A tryptophan sits on a helix of our target, a VOC family protein, with loops rich in charged residues nearby. This is the site our nanobody is modelled against.

The target: MRTDTMLFARDVVATSRWYQDFLGMQSGHGGSEFEMLMDGDTLLLELHEIDADHNHGVSTTTPLGHGVLVFVHVDDPRAALGRARELGIEVLSDLQYNEQANMTEFTVRDPNGYAICICKSHWT

The starting nanobody: QVQLQESGGGLVEAGGSLRLSCLGSGLAFFYYYMGWFRQAPGKEREFVASISGSGSRTNYADSVKGRFTISRDNAKNTVYLQMSSLKPEDTAVYYCAGRYTDEWTVWGQGTQVTVSS

Predicted structure:
């Protein structure tokens, strides 16, 4: 069993570029309706435009970003924080060591309001 | 953060045209929805037009549909409002605004547009 995660985006092209510029993900599909964000051959996230007719029951009038936290594991969270600051990305929680999870992490807000936790586990 | 500066306002006769420009600063410009709002004396600020970061989506107030066109040039960090068939009731201060998520939080200082009858 596996899962795929689809995030709804107000502007799929701009959101895809945000993940590409900030985190080095690659576009696997492209276009204004749907996107696959990749790391090599691995699918990381899907993006879909907000469409009042085909949102699978997801509200189009409620602000996006509720009820989900996306973790992105990176090699160097401090370097990623530097890129976030260069890009003017809103930082929700600054870089810290989470002792209970044994992780170095920080959290940002994507253009649609989703919280994205950038982290590195110190478990090998 | 994005910072915004409007230009291109002025005096124009009814039926005439003007093009407003809004220069944005910062690397994040592409991620912002950009918009134009206007405020006439003694009235509340009202929505005029908006454009998504990529330019793929636009919206217009009913009062300006067919007369105004919003566009953006992301290579120049600039948003435009092409206004045509101007009416005296279009007289207002026009503001450029930016929205990163769900609120218009970045604002320019405004440019005056005056349409004479």
């Amino acid at each position: 069993m596996r899962t795929d995660t689809m995030l709804f985006a107000r502007d799929v092209v701009a959101t895809s570029r945000w993940y590409q510029d900030f985190l080095g993900m690659q576009s696997g599909h492209g276009g204004s309706e749907f996107e696959m964000l990749m790391d090599g051959d691995t699918l990381l996230l899907e993006l879909h435009e907000i469409d009042a007719d085909h949102n699978h029951g997801v509200s189009t009038t409620t602000p996006l970003g509720h009820g989900v936290l996306v973790f992105v594991h990176v090699d160097d969270p401090r370097a990623a924080l530097g890129r976030a600051r260069e890009l003017g990305i809103e930082v929700l929680s600054d870089l810290q060591y989470n002792e209970q999870a044994n992780m170095t992490e920080f959290t940002v807000r994507d253009p649609n309001g989703y919280a994205i936790c950038i982290c590195k586990s110190h478990w090998t | 953060q994005v910072q915004l500066q409007e230009s291109g306002g002025g005096l124009v006769e009814a039926g005439g045209s003007l093009r407003l420009s809004c220069l944005g600063s910062g690397l994040a410009f592409f991620y912002y929805y950009m918009g134009w709002f206007r405020q006439a004396p003694g009235k509340e600020r009202e929505f005029v037009a908006s454009i998504s970061g990529s330019g793929s989506r636009t919206n217009y107030a009913d009062s300006v549909k067919g007369r105004f066109t919003i566009s953006r040039d992301n290579a120049k960090n600039t948003v435009y409002l092409q206004m045509s068939s101007l009416k005296p009731e279009d007289t207002a201060v026009y503001y450029c605004a930016g929205r990163y998520t769900d609120e218009w939080t970045v604002w320019g200082q405004g440019t005056q547009v005056t349409v004479s009858s």

Every structure and outcome here is a model's prediction, untested at the bench. Numbering runs sequentially along each chain, without an antibody scheme. Each mutant is compared with the working design, the best nanobody so far, and all swaps are in the binder.

Y100F changes a CDR3 tyrosine that hydrogen-bonds to the target's tryptophan, W18, and to the backbone of target R109, while resting against D110 and P111. If you make this swap, predicted binding goes down. The mutant has no reliable pose. Only a hydroxyl is removed, so its hydrogen bonds probably matter.

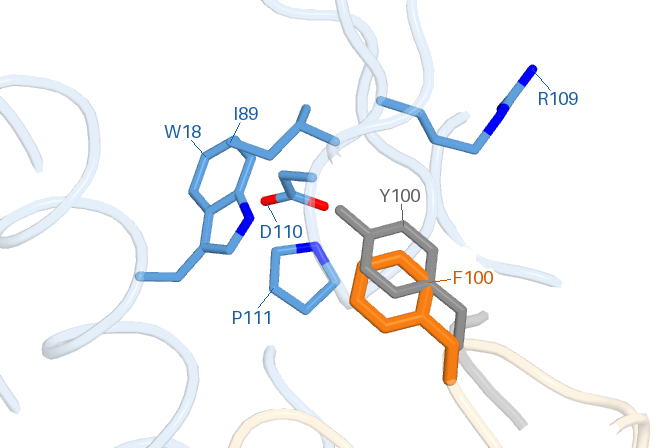
Y100F near target W18, R109 and P111, with the old side chain gray, the new one orange and target residues blue. In every panel, a dashed line is a polar contact in that particular model; some don't hold up in repeat predictions, and the text doesn't count them.

Y33R/T101S alters a CDR1 tyrosine that lies against target R10 and hydrogen-bonds to its backbone, plus a CDR3 threonine touching target R109 and P111. Following these swaps, the complex shows impaired predicted binding. No dependable pose emerges. An arginine facing R10 may be repelled, though this mutant cannot separate the two changes.

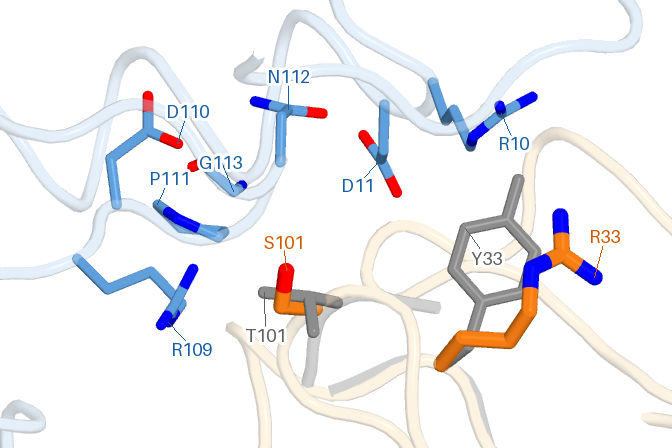
Y33R/T101S with target R10, D11, R109 and P111.

Y100V puts a small, branched side chain in place of the tyrosine linking target W18 and R109. Predicted affinity is diminished versus the working design. The model cannot place this binder with confidence, plausibly because valine has neither the reach nor the hydroxyl to make that link.

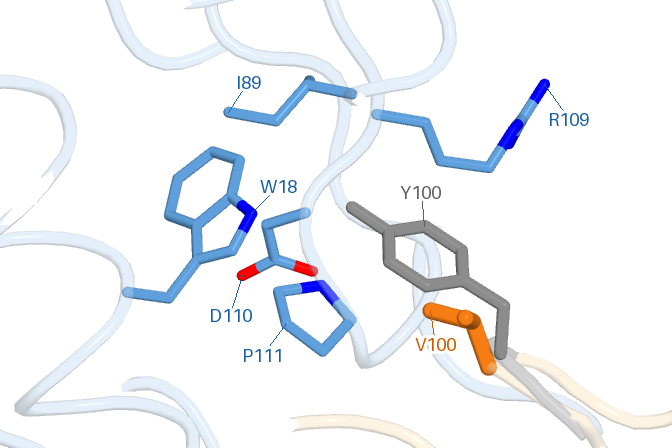
Y100V laid onto the earlier design's pose, beside target W18, R109 and P111.

T101S, now alone, trims a methyl from the threonine touching target R109 and P111. The prediction is a neutral change, and the swap is not kept. Serine makes a backbone-to-backbone hydrogen bond with P111, while binder R99 ends up near the similarly charged target R10. These effects may cancel. The result also points to Y33R as the likelier problem in the earlier pair.

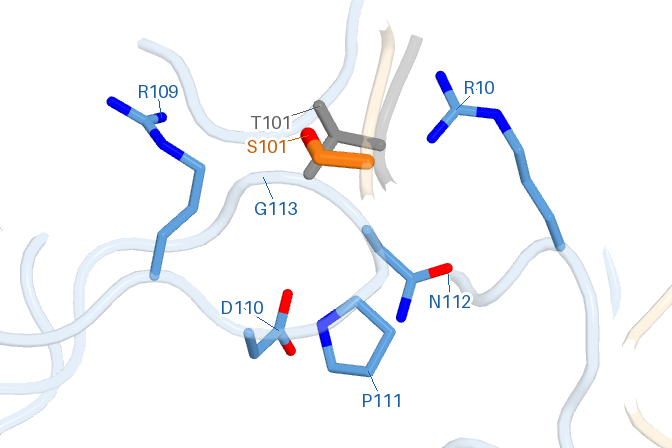
T101S with target R10, R109 and P111.

Y100L offers leucine where tyrosine bonds to target W18 and R109 and leans on P111. Here, predicted binding suffers. The pose is uncertain, but hydrophobic bulk seems a poor substitute for a ring with a polar tip.

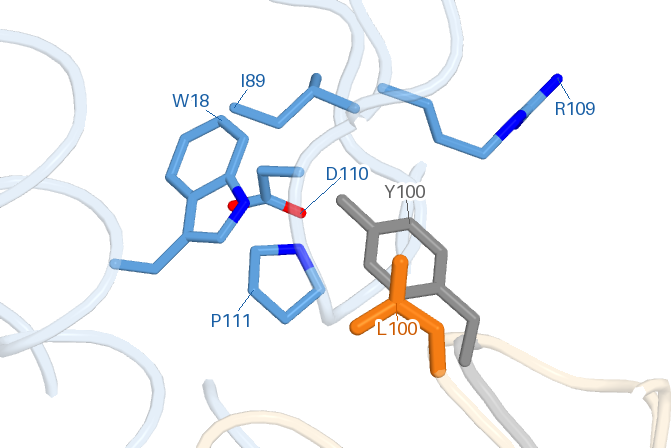
Y100L beside target W18, R109, D110 and P111.

F30Y/S56R changes a CDR1 phenylalanine lying on target V13, A14 and R17, and a CDR2 serine that grazes target D11. Make both swaps and predicted binding stays about where it was, so neither is kept. Y30 retains A14 and R17 but loses V13. R56 hydrogen-bonds to target S32 and forms a salt bridge with E49, while binder R57 gains one with target D51. Lost packing, or the cost of taking charges out of water, may offset these gains.

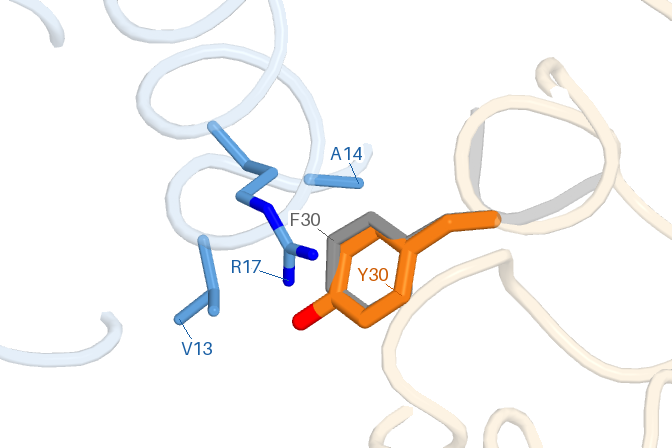
F30Y against target V13, A14 and R17.

S56H swaps just that serine at the edge of target D11. The modelled complex shows essentially unchanged binding, and the working design stands. Histidine settles against target S32, a contact that apparently adds little.

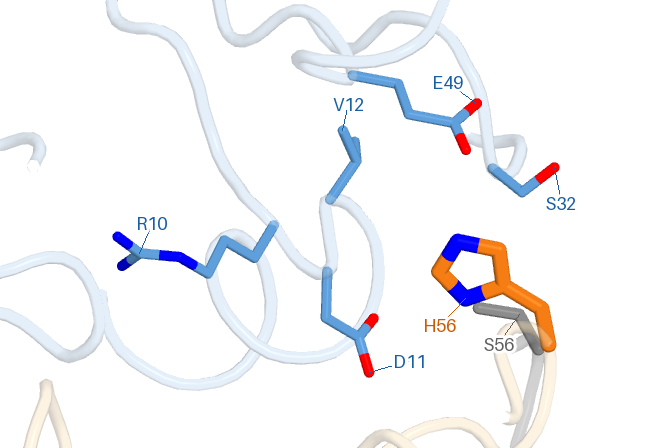
S56H with target D11, S32 and E49.

S54R replaces a CDR2 serine that touches target V13 and hydrogen-bonds to D11 through both backbone and side chain. Expected affinity falls below that of the working design. There is no trustworthy pose to inspect, but arginine is probably too long to reproduce serine's close grip on D11.

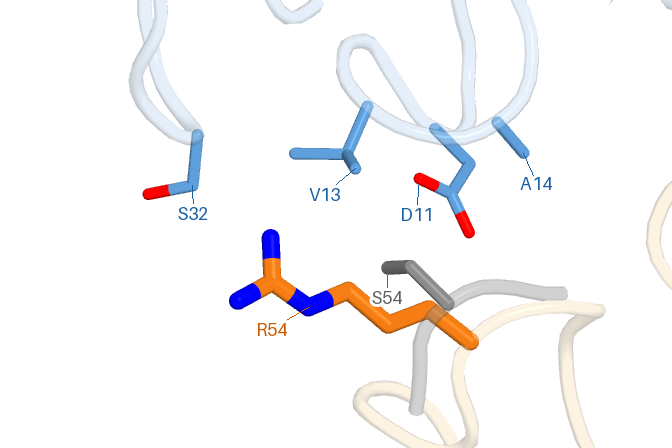
S54R near target D11, V13 and A14.

S52P/Y100F changes another serine hydrogen-bonded to target D11, along with the tyrosine bonded to target W18 and R109. In sum, it is a predicted setback, with the pose unresolved. Proline cannot donate serine's hydrogen bond, but Y100F already hurts alone, so the proline's share is unknown.

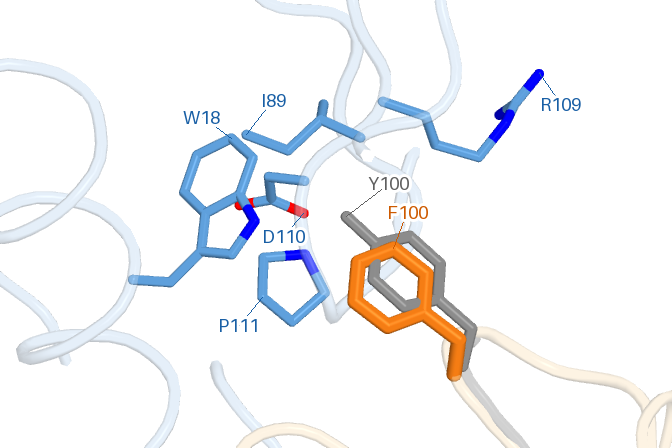
The Y100F swap of this pair, with target W18, R109 and P111.

F30I/G53F alters the ring on target V13, A14 and R17, and a CDR2 glycine whose backbone bonds to target D11. With this pair, computed binding suffers. The binder finds no convincing placement. Phenylalanine could crowd the turn around D11, isoleucine could cover the helix less well, or both.

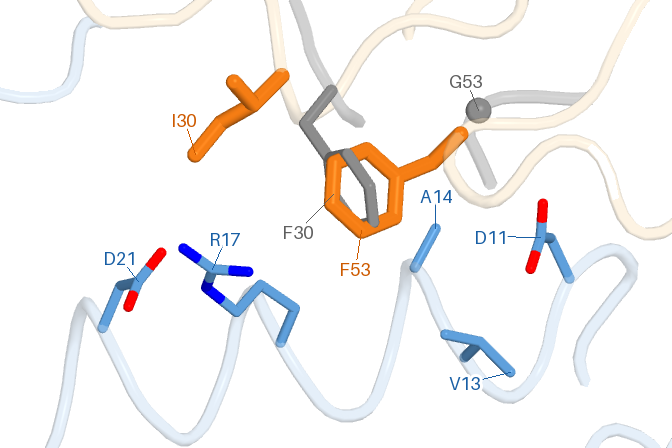
F30I/G53F with target D11, V13, A14 and R17.

L27Y/G55V enlarges a CDR1 leucine resting on target L87 and a CDR2 glycine that skims target D11. If you make these swaps, predicted binding drops. With the pose in doubt, contacts cannot say why, though valine may strain a turn that glycine adopts easily.

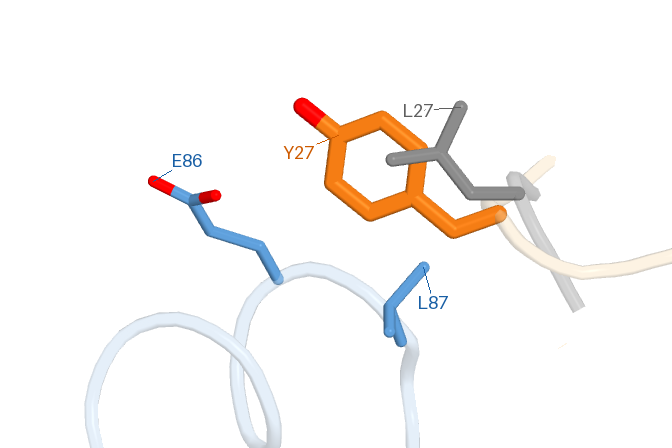
L27Y beside target E86 and L87.

A28G/S56T changes two peripheral residues, a CDR1 alanine brushing target L87 and the serine brushing target D11. Following these swaps, the complex shows improved predicted binding, and this mutant becomes the working design. G28 still hardly reaches L87, while T56 rests against target S32. Arginine and histidine reach S32 too without a net gain, so that contact alone is no explanation, and neither swap can claim the credit.

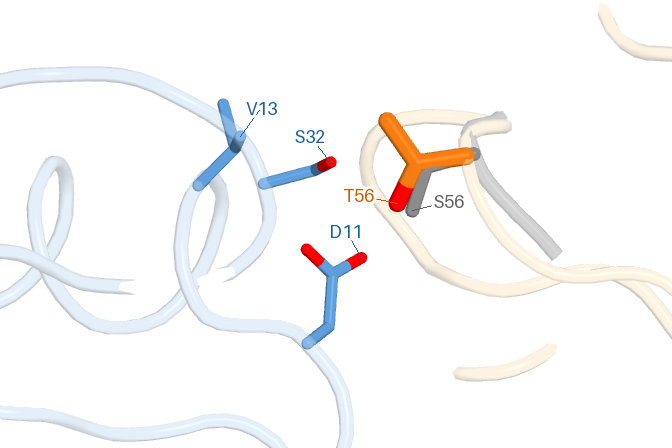
S56T with target D11, V13 and S32.

Y100M, on this new background, puts a flexible chain in place of the tyrosine bonded to target W18 and R109. Predicted affinity is diminished, and no reliable pose appears. Like phenylalanine, valine and leucine, methionine lacks the hydroxyl, which is the simplest explanation for all four.

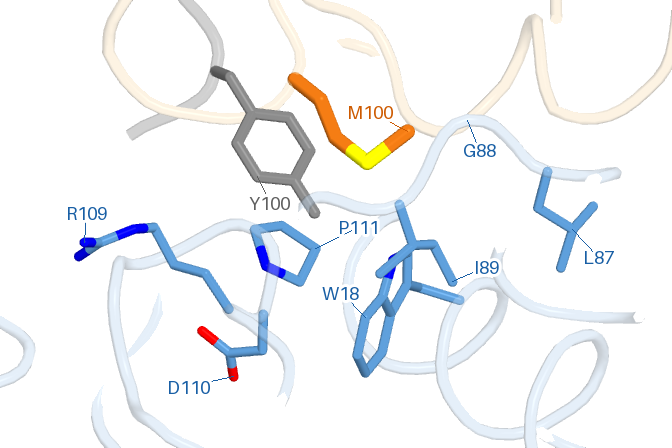
Y100M among target W18, I89, R109 and P111.

L27E/Y33R puts charges in place of the leucine on target L87 and the tyrosine on target R10. The computed verdict is a setback. E27 still touches L87 and adds target E86, but R33 holds no lasting contact with the target. Losing the tyrosine's hold is a likely cost, and both swaps risk repulsion from a like charge.

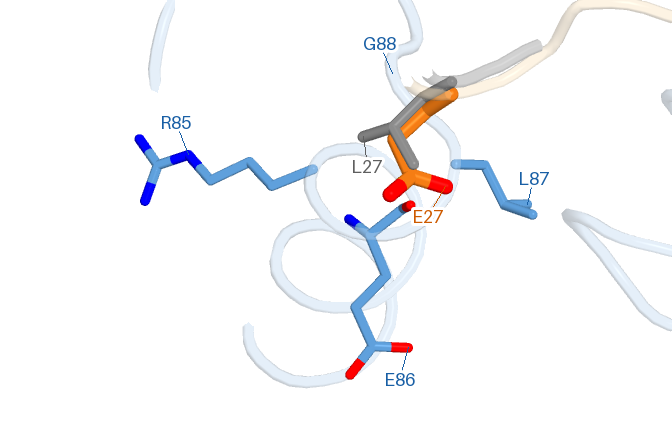
L27E near target E86 and L87.

R57K exchanges a CDR2 arginine, salt-bridged to target E49, for lysine. Predicted binding improves, and the swap joins the working design. K57 forms salt bridges with both E49 and D51 of the target and hydrogen-bonds to the backbone of R10. The charge is the same, so lysine's compact tip probably fits better among these oxygens.

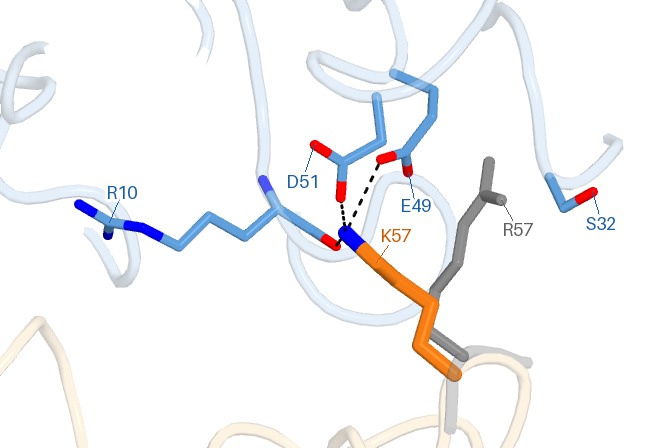
R57K with target R10, E49 and D51.

T101A/D102E changes the threonine on target R109 and P111, and a neighboring aspartate that only just reaches target R10. Make this pair and predicted binding goes up, so both are carried forward. A101 keeps touching R109 and bonds backbone to backbone with P111. E102 lies against target R10 and L64, forming a salt bridge with the first and a hydrogen bond to the backbone of the second. Glutamate's extra reach plausibly outweighs binder R99 again coming close to R10, although neither swap is tried alone.

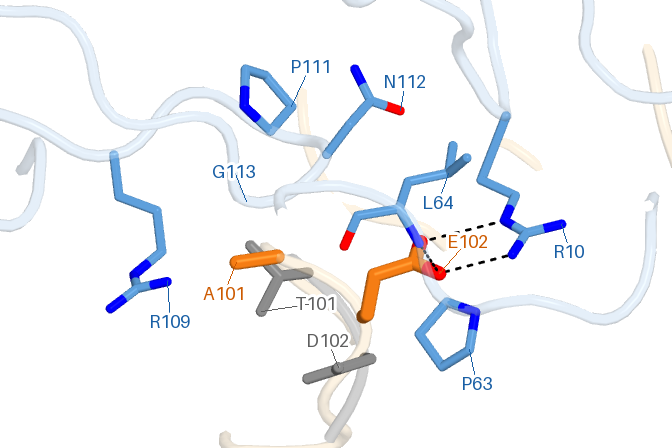
T101A/D102E with target R10, L64, R109 and P111.

The best design overall is A28G/S56T/R57K/T101A/D102E. It is predicted to be far better than the start, with moderate confidence in its modelled interface.

Its sequence: QVQLQESGGGLVEAGGSLRLSCLGSGLGFFYYYMGWFRQAPGKEREFVASISGSGTKTNYADSVKGRFTISRDNAKNTVYLQMSSLKPEDTAVYYCAGRYAEEWTVWGQGTQVTVSS

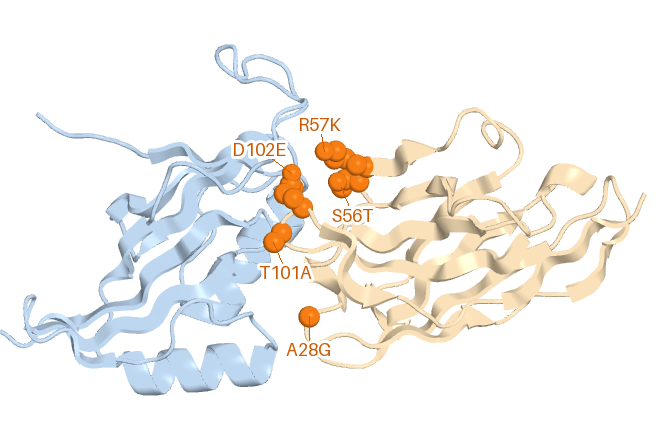
The whole final complex, target pale blue and binder pale orange, with side chains that differ from the start as orange spheres.

So what does this target want? The predictions favor a tyrosine at binder position 100, bonding to target W18 and the R109 backbone, and a compact CDR2 turn, S52, G53 and S54, holding target D11. In CDR1, they favor keeping leucine at 27 against target L87, an aromatic ring at 30 on the helix, and tyrosine at 33 against target R10. Binder Y31 also meets the helix and bonds to target D21, but is never varied.

Around that core, the predictions favor complementary charges of suitable shape: lysine at 57 for target E49 and D51, and glutamate at 102, alongside alanine at 101, for target R10. Position 56 is tolerant, with threonine doing best when paired with glycine at 28. They argue against removing the hydroxyl at 100 or putting arginine at 54 and, less certainly because those swaps come in pairs, against bulk elsewhere in the CDR2 turn or like charges at 27 and 33 facing target E86 and R10.